Fitting a nanobody to a DUF4031 protein

A histidine on a helix, with phenylalanines for neighbours, marks the site studied here. It belongs to a DUF4031 domain-containing protein from Bacteroidota, and the sequence used may be just one domain. The binder is a 113-residue nanobody. Nothing here is measured: the structures are computed, and every shift in binding reflects how a structure prediction model rates that variant's interface.

Target sequence: MALVRFHWDFFGPDAVPTAEHFCRHVEEFCDREGITRPRTWTSAFPARCVATLECEEAHMRTVRDALRPKRAERIISP

Starting nanobody: DVQLQASGGGSVQAGGSLRLSCVASQNVSEINMIGWYRQVPGSQRERVALIFFAHIFYAGSVEGRFTISRDNAKNSIYLQMNNLKPEDSAVYYCRADSDNSYWGQGTQVTVSS

Folding the sequences together gives this model.
């Protein structure tokens, strides 16, 4: 199964805790939608914090349409 | 940029109700995460109620007493606060996240015994 990653950007003084809360809400969304074993994390940068969801590609349309990520990419396993 | 205008705070006796309003400068239906935070002096802002796309989440301490809602036609969100307790006294802020995060001005809620 191919994996995909989705990204959302957060700015301002609360960017890190907001991105972390966003990830928890994404996990709850995944549970409701039957997206099993999602992986979420945050990545802090000087000007922003990025929330990431990784899941199976089969769920790409569901995530894209419901959560409107800023960026998405496929993860190609060697 | 999103501009947010919060209103509806005030003083009320315990057990009373207040309704907070927050008007956004752009369509609230296009905002991914929007809701209410509160802060007492000396503490960090805590999340009270959030609309996350089509889903709603509440802090455990307010669940069953507070209701968040959205009126897309008025570009507004509301927080209906029922059965208020002195512990609910705080400055309440609305916050909107799209690809950026924006805060409204605070509105004071004071609940007396």
């Amino acid at each position: 199964m191919a994996l995909v990653r989705f990204h959302w950007d957060f700015f301002g003084p609360d960017a890190v805790p907001t991105a972390e809360h966003f990830c928890r809400h994404v996990e709850e969304f995944c549970d409701r939608e039957g997206i099993t074993r999602p992986r979420t994390w945050t990545s802090a940068f000087p000007a922003r914090c990025v929330a990431t969801l990784e899941c199976e590609e089969a769920h790409m349309r569901t995530v894209r349409d419901a959560l409107r990520p800023k960026r998405a990419e496929r993860i190609i396993s060697p | 940029d999103v501009q947010l205008q919060a209103s509806g705070g005030g003083s009320v006796q315990a057990g009373g109700s207040l309704r907070l309003s927050c008007v956004a400068s752009q369509n609230v239906s296009e905002i991914n995460m929007i809701g209410w935070y509160r802060q007492v002096p000396g503490s960090q802002r805590e999340r009270v109620a959030l609309i996350f796309f089509a889903h709603i989440f509440y802090a455990g301490s307010v669940e069953g007493r507070f209701t968040i809602s959205r009126d897309n036609a008025k570009n507004s969100i509301y927080l209906q606060m029922n059965n208020l307790k002195p512990e609910d006294s705080a400055v309440y802020y609305c916050r909107a996240d799209s690809d950026n995060s924006y805060w409204g001005q605070g509105t004071q809620v004071t609940v007396s015994s």

Numbering runs sequentially along each chain, with no antibody scheme. At the start, the target's histidine, His25, meets binder Met33 in CDR1, Arg47 in the framework, and Leu50 and Phe52 in CDR2. Binder Phe53, His55 and Phe57 cover more of the helical surface, while Asn100 in CDR3 touches the target's loop residue Phe11. Each round makes its changes to the nanobody, starting from the best design so far.

What happens with F52G in CDR2 and D97E in CDR3? The variant comes out behind in the prediction. Binder Phe52 lies against target Phe22, His25, Val26 and Leu67, while Asp97 only grazes target Thr18. The variant cannot be placed reliably, so its contacts are unknown. Glycine would leave a largely hydrophobic patch uncovered, a likely cause, although the two changes are not tested apart.

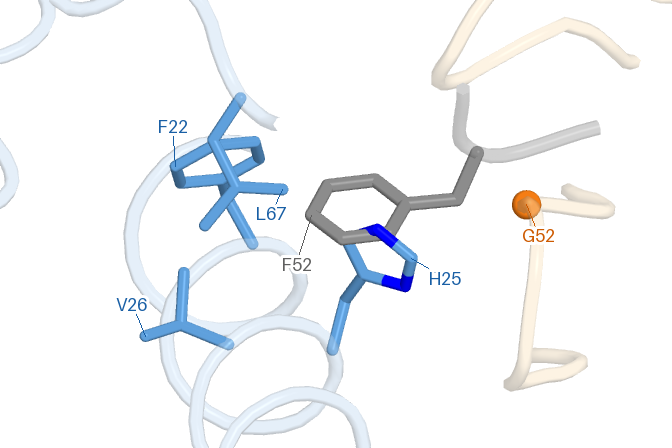
F52G beside target Phe22, His25, Val26 and Leu67, with the old side chain gray, the new one orange and target residues blue. Only one of the repeated predictions is pictured each time, with dashes for its possible hydrogen bonds; the description keeps to bonds found in a majority of the models.

How does D99E in CDR3 fare? The modelled interface improves. Binder Asp99 hardly reaches target Phe11, whereas Glu99 rests against it and forms a backbone-to-backbone hydrogen bond with it. Framework Tyr37 also comes into contact with target His21. Glutamate keeps the charge and adds a methylene group, which may help the loop settle against the target. D99E is carried forward.

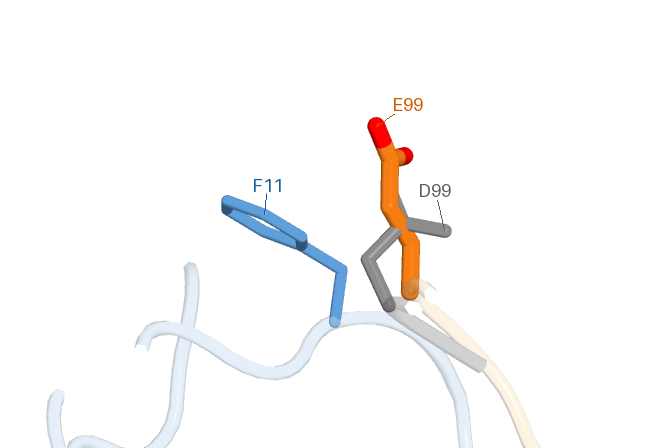
D99E near target Phe11, with the old binder laid onto the new pose.

What of M33L in CDR1 with N100W in CDR3? The prediction is about level with the best design so far. Binder Met33 touches target Phe22 and His25, but Leu33 keeps only His25. Trp100 lies over target Phe11 and Gly12, replacing Asn100's hydrogen bond to the Gly12 backbone. Binder Asn32 loses its hydrogen bond to target Arg68, and binder Ser101 trades its bond to target Thr18 for simple contact. Gains and losses may cancel, and neither change is kept.

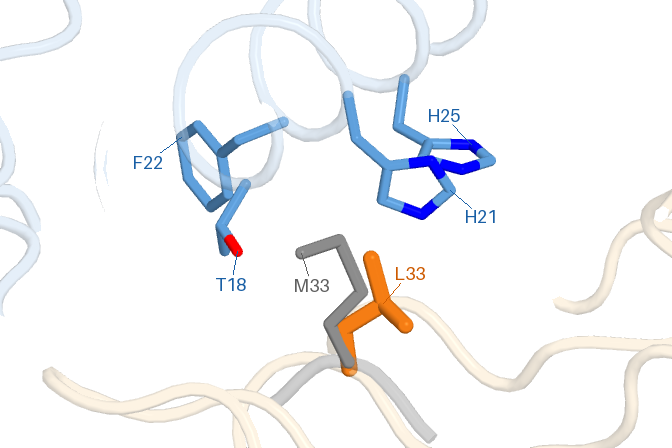
M33L with target Thr18, His21, Phe22 and His25.

And if M33L is paired with D97I? This design is expected to be a much stronger binder. Leu33 again touches only target His25. Where Asp97 meets target Thr18, Ile97 reaches Phe10 as well, putting a hydrophobic side chain in place of a charge beside an aromatic ring. Binder Arg47, Phe52 and Phe57 gain contact with target His21, Phe29 and His25 respectively, though the hydrogen bonds from binder Asn32 and Ser101 go again. The previous round makes Ile97 the likelier source of the gain, but it is never tried alone. Both changes are carried forward.

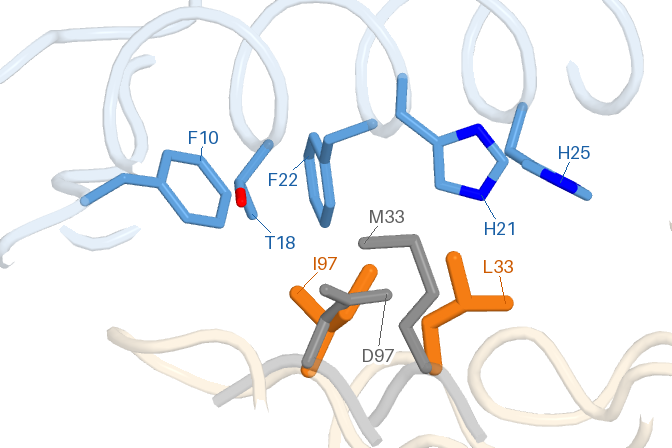
M33L and D97I with target Phe10, Thr18, His21, Phe22 and His25.

What does L50Q do in CDR2? The modelled interface deteriorates sharply. Binder Leu50 sits against target His25, while Gln50 hydrogen-bonds to both His21 and His25 and leans on His21. Meanwhile binder Phe57 loses target His25, and binder Asn100 loses a hydrogen bond to the target's Phe11 backbone. A polar group must shed water to enter an interface, and the new bonds may not repay that cost and the lost packing. Leu50 stays.

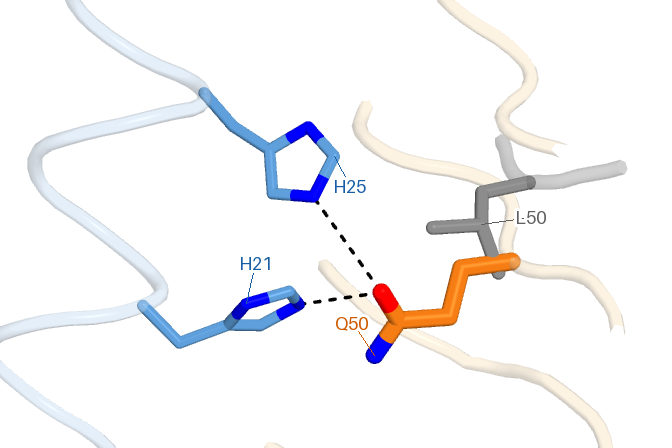
L50Q beside target His21 and His25.

Next, what about F52L? It scores far below the best design so far. Binder Leu52 still touches target Phe22, His25 and Leu67, but misses Val26 and Phe29, which Phe52 reaches. Binder Phe57 picks up target Phe29 and loses His25, while binder Arg47 and Phe53 lose target His21 and Phe22 respectively. Hydrophobicity alone seems insufficient here, and the size and flat shape of the ring probably matter too.

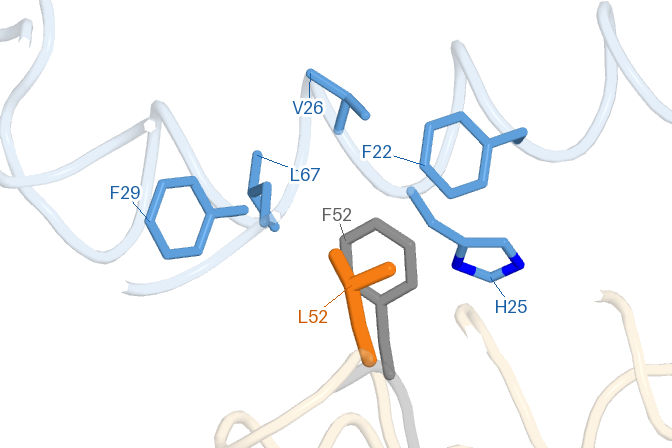
F52L among target Phe22, His25, Val26, Phe29 and Leu67.

What follows from I56L, also in CDR2? The predicted binding is essentially unchanged. Binder Ile56 and Leu56 both hydrogen-bond to target Arg32 through their backbone, which plausibly explains why the side chain swap matters so little. Ile56 is retained.

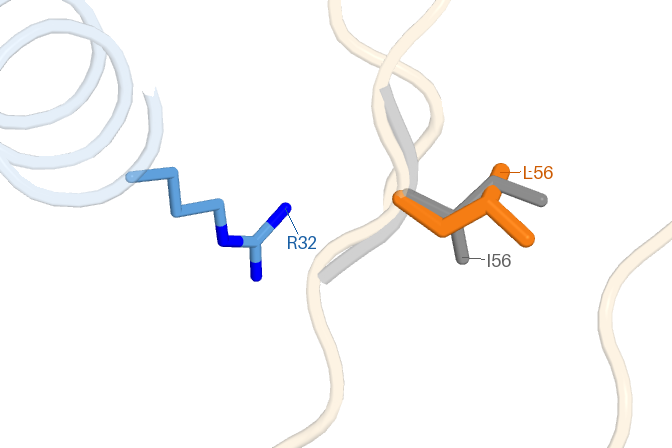
I56L near target Arg32.

How do S29E in CDR1 and N100W perform together? They come out ahead in the prediction. Binder Ser29 only brushes target Arg68, and Glu29 has no lasting contact. Trp100 gives up Asn100's hydrogen bond to the target's Phe11 backbone but covers both Phe11 and Gly12. The gain comes even though binder Glu99 now sits near the like-charged target Asp9. A broad ring suits the exposed backbone at a glycine, yet N100W with M33L brought no gain earlier, so the credit cannot be assigned. Both changes are carried forward.

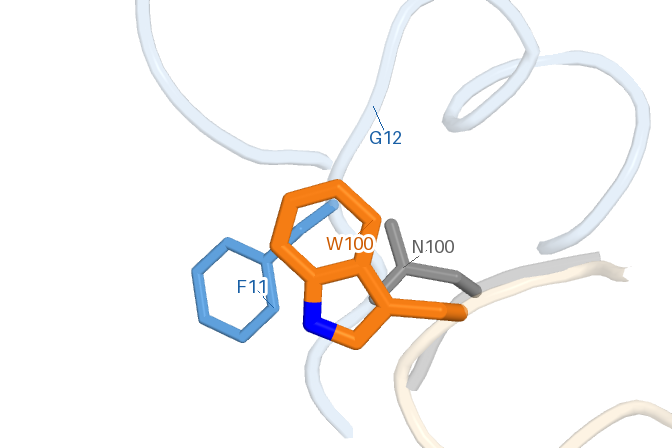
N100W beside target Phe11 and Gly12.

What is the effect of F53W in CDR2? The variant is expected to be a much weaker binder. Binder Phe53 touches target Phe22, Ala66 and Leu67. Trp53 keeps Ala66 and Leu67 but exchanges Phe22 for Arg68, while binder Asn32 comes against Phe22. The larger ring appears to fit poorly beside Phe22 and to shift toward a more polar surface. Phe53 stays.

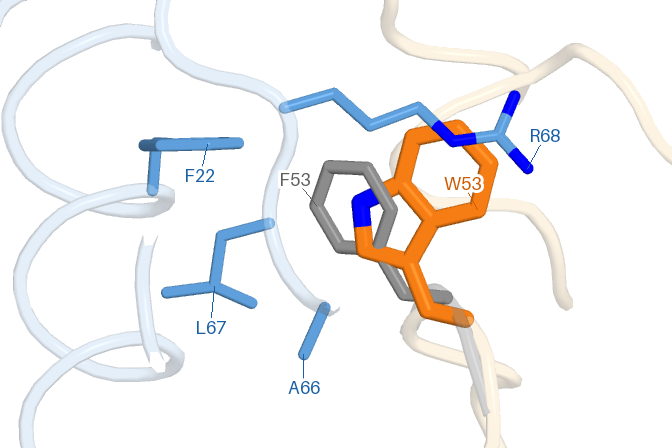
F53W with target Phe22, Ala66, Leu67 and Arg68.

Where do A54R in CDR2 and S98N in CDR3 leave the design? It stands about where it did in the prediction. Binder Ala54 has no consistent contact, and Arg54 only skims target Asp65. Binder Ser98 brushes target Asp9 and Phe10, and Asn98 only Phe10. Both positions seem too peripheral for these changes to matter, and neither is kept.

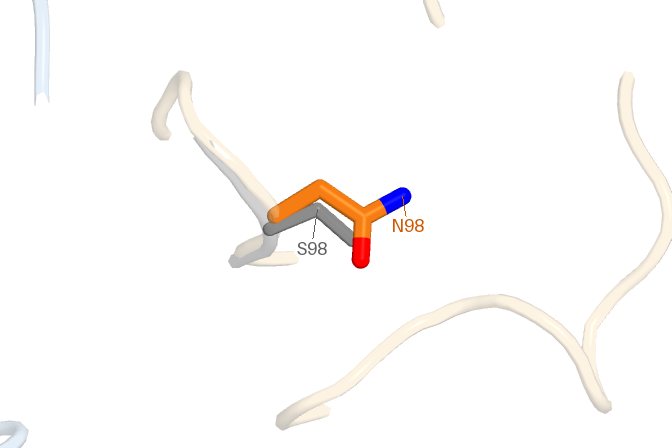
S98N, with no target residue close enough to be drawn.

What about F57L in CDR2 with S98D? The pair falls far behind in the prediction. Binder Leu57 meets target His25 and Glu28, as Phe57 does, and Asp98 grazes target Asp9 and Phe10, as Ser98 does. Binder Leu33 moves from target His25 to Phe22, binder His55 loses its hydrogen bond to target Glu33, and binder Asn32 regains one to target Arg68. The contacts give no clear cause. Less cover over His25 or a new negative charge near Asp9 could each contribute.

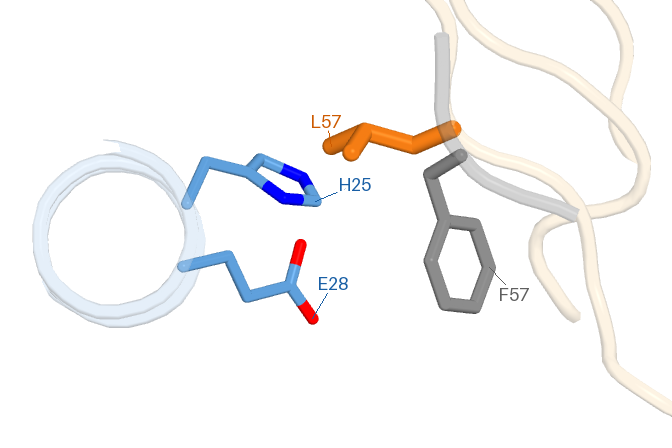
F57L beside target His25 and Glu28.

How does the combination of F52L and F53I fare? It scores well below the best design so far, by a wide margin, and yields no dependable pose. The change removes both binder rings that cover target Phe22 and Leu67. F52L is already costly by itself, so the separate effect of Ile53 is unknown.

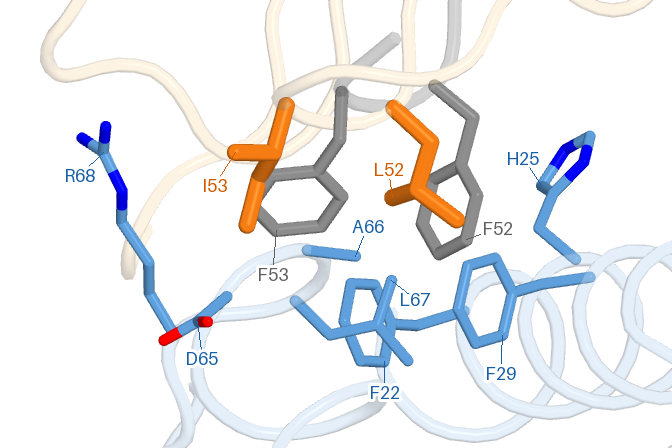
F52L and F53I with target residues including Phe22, His25, Phe29, Ala66 and Leu67.

What happens with F52Y and H55W in CDR2? The modelled interface deteriorates severely, and no trustworthy placement is found. Binder His55 had touched target Phe29 and hydrogen-bonded to target Glu33, and tryptophan may be too bulky to do the same. Tyr52 would also bring a hydroxyl into the largely nonpolar patch that Phe52 occupies. Either could be responsible.

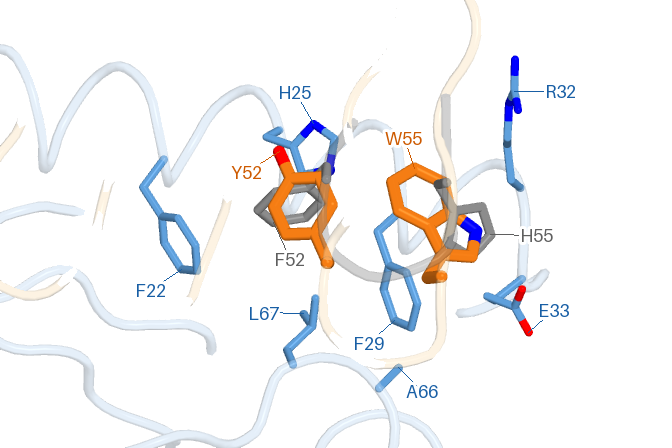
F52Y and H55W with target residues including Phe22, His25, Phe29, Glu33 and Leu67.

What do E99Y and W100F bring to CDR3? The design is expected to be a weaker binder. Tyr99 keeps the backbone bond and contact with target Phe11 and removes the like-charge pairing with target Asp9. However, Glu99's salt bridge to target Lys70 becomes a hydrogen bond with packing. Phe100 covers target Phe11 and Gly12 with a smaller ring than Trp100. Elsewhere, binder His55 loses its bond to target Glu33, and binder Asn32 gains contact with target Phe22. The lost salt bridge, the smaller ring or both may account for the drop.

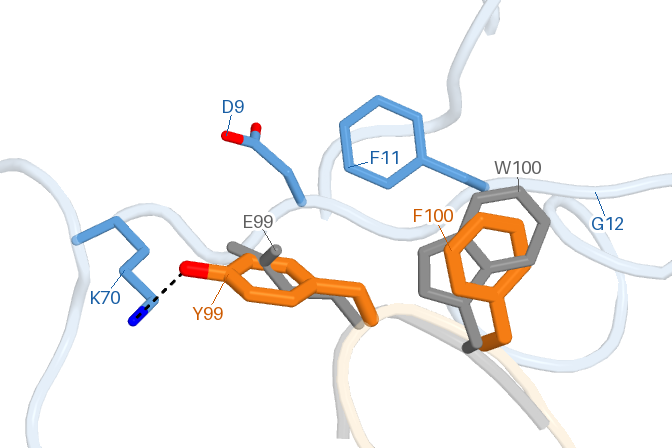
E99Y and W100F with target Asp9, Phe11, Gly12 and Lys70.

What does S98N do alone? The prediction hardly moves. Binder Asn98 again brushes only target Phe10, where Ser98 also brushes Asp9, and binder Phe52 loses touch with target Phe29 at no evident cost. Either small, neutral, polar residue seems acceptable here, and Ser98 stays.

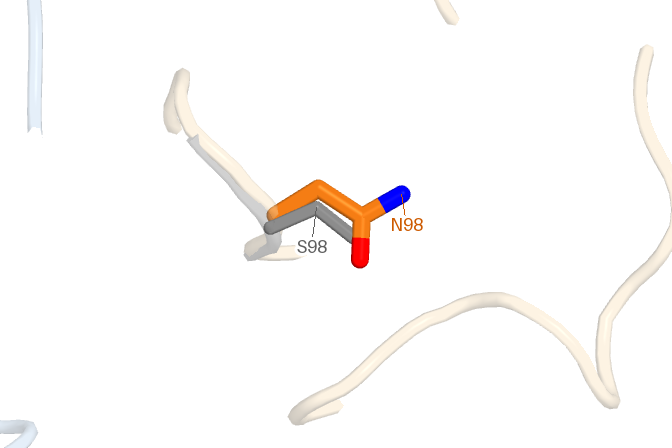
S98N, with no target residue near enough to appear.

How about N32L in CDR1 with F52W? This variant comes out far behind in the prediction, with its position on the target unresolved. Binder Asn32 makes only slight contact with target Phe22, whereas Phe52 is surrounded by target side chains. Crowding by tryptophan is therefore the more plausible cause, though Leu32 cannot be ruled out.

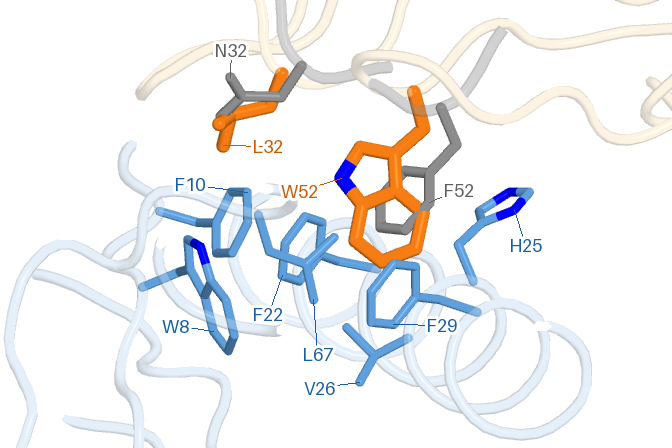
F52W and N32L with target residues including Phe22, His25, Val26, Phe29 and Leu67.

And F52Y with I97L? The pair scores far below the best design so far and gives no reliable pose. Leucine branches differently from binder Ile97, which could disturb the fit to target Phe10 and Thr18. Still, both variants carrying Tyr52 lose their pose, which casts suspicion on the hydroxyl without isolating it.

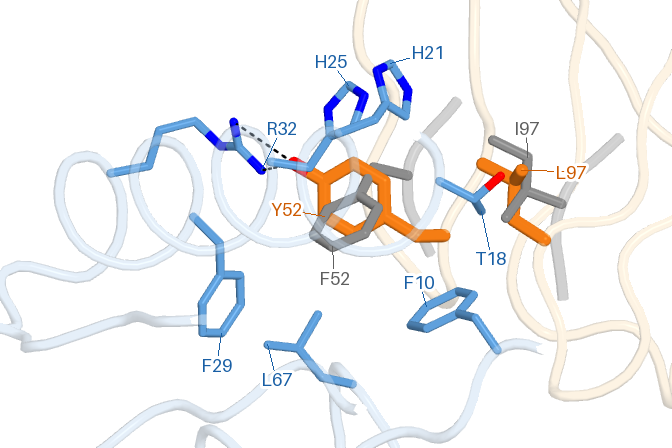
F52Y and I97L with target residues including Phe10, Thr18, His25, Phe29 and Leu67.

The best design overall emerges from the round with S29E and N100W. It carries S29E, M33L, D97I, D99E and N100W, has a confidently modelled interface, and is predicted to bind much more strongly than the starting nanobody.

Final nanobody: DVQLQASGGGSVQAGGSLRLSCVASQNVEEINLIGWYRQVPGSQRERVALIFFAHIFYAGSVEGRFTISRDNAKNSIYLQMNNLKPEDSAVYYCRAISEWSYWGQGTQVTVSS

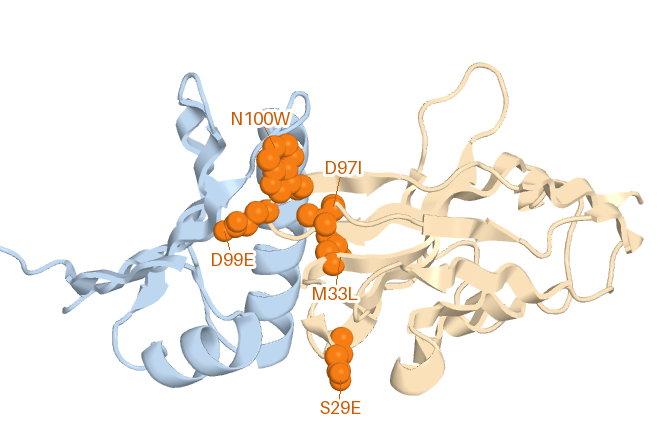
The whole final complex, with the target pale blue, the binder pale orange and side chains that differ from the start as orange spheres.

On the target's helices, the predictions favor close-fitting hydrophobic side chains. Binder Phe52 is central, spanning target Phe22, His25, Val26, Phe29 and Leu67, and every variant that replaces it falls behind. Phenylalanine is also preferred to tryptophan at binder position 53, and leucine to glutamine at 50. Binder Leu33 and Phe57 complete the cover over target His25. Around them, the final model has hydrogen bonds from binder Tyr37 to target His21 and from binder His55 to target Glu33, while binder Arg47 bonds to target His25 and forms a salt bridge with Glu28.

In CDR3, the predictions favor designs with isoleucine at 97 against target Phe10 and Thr18, glutamate at 99 beside target Phe11 and Lys70, and tryptophan at 100 over target Phe11 and Gly12. Of these, only the gain from Glu99 is shown on its own. Binder Arg95 and Ser101 also engage target Thr18, while binder positions 54, 56 and 98 tolerate the changes to arginine, leucine and asparagine tried there. The predictions argue against shrinking or enlarging the ring at 52, enlarging the one at 53, and trading the hydrophobic contact at 50 for hydrogen bonds.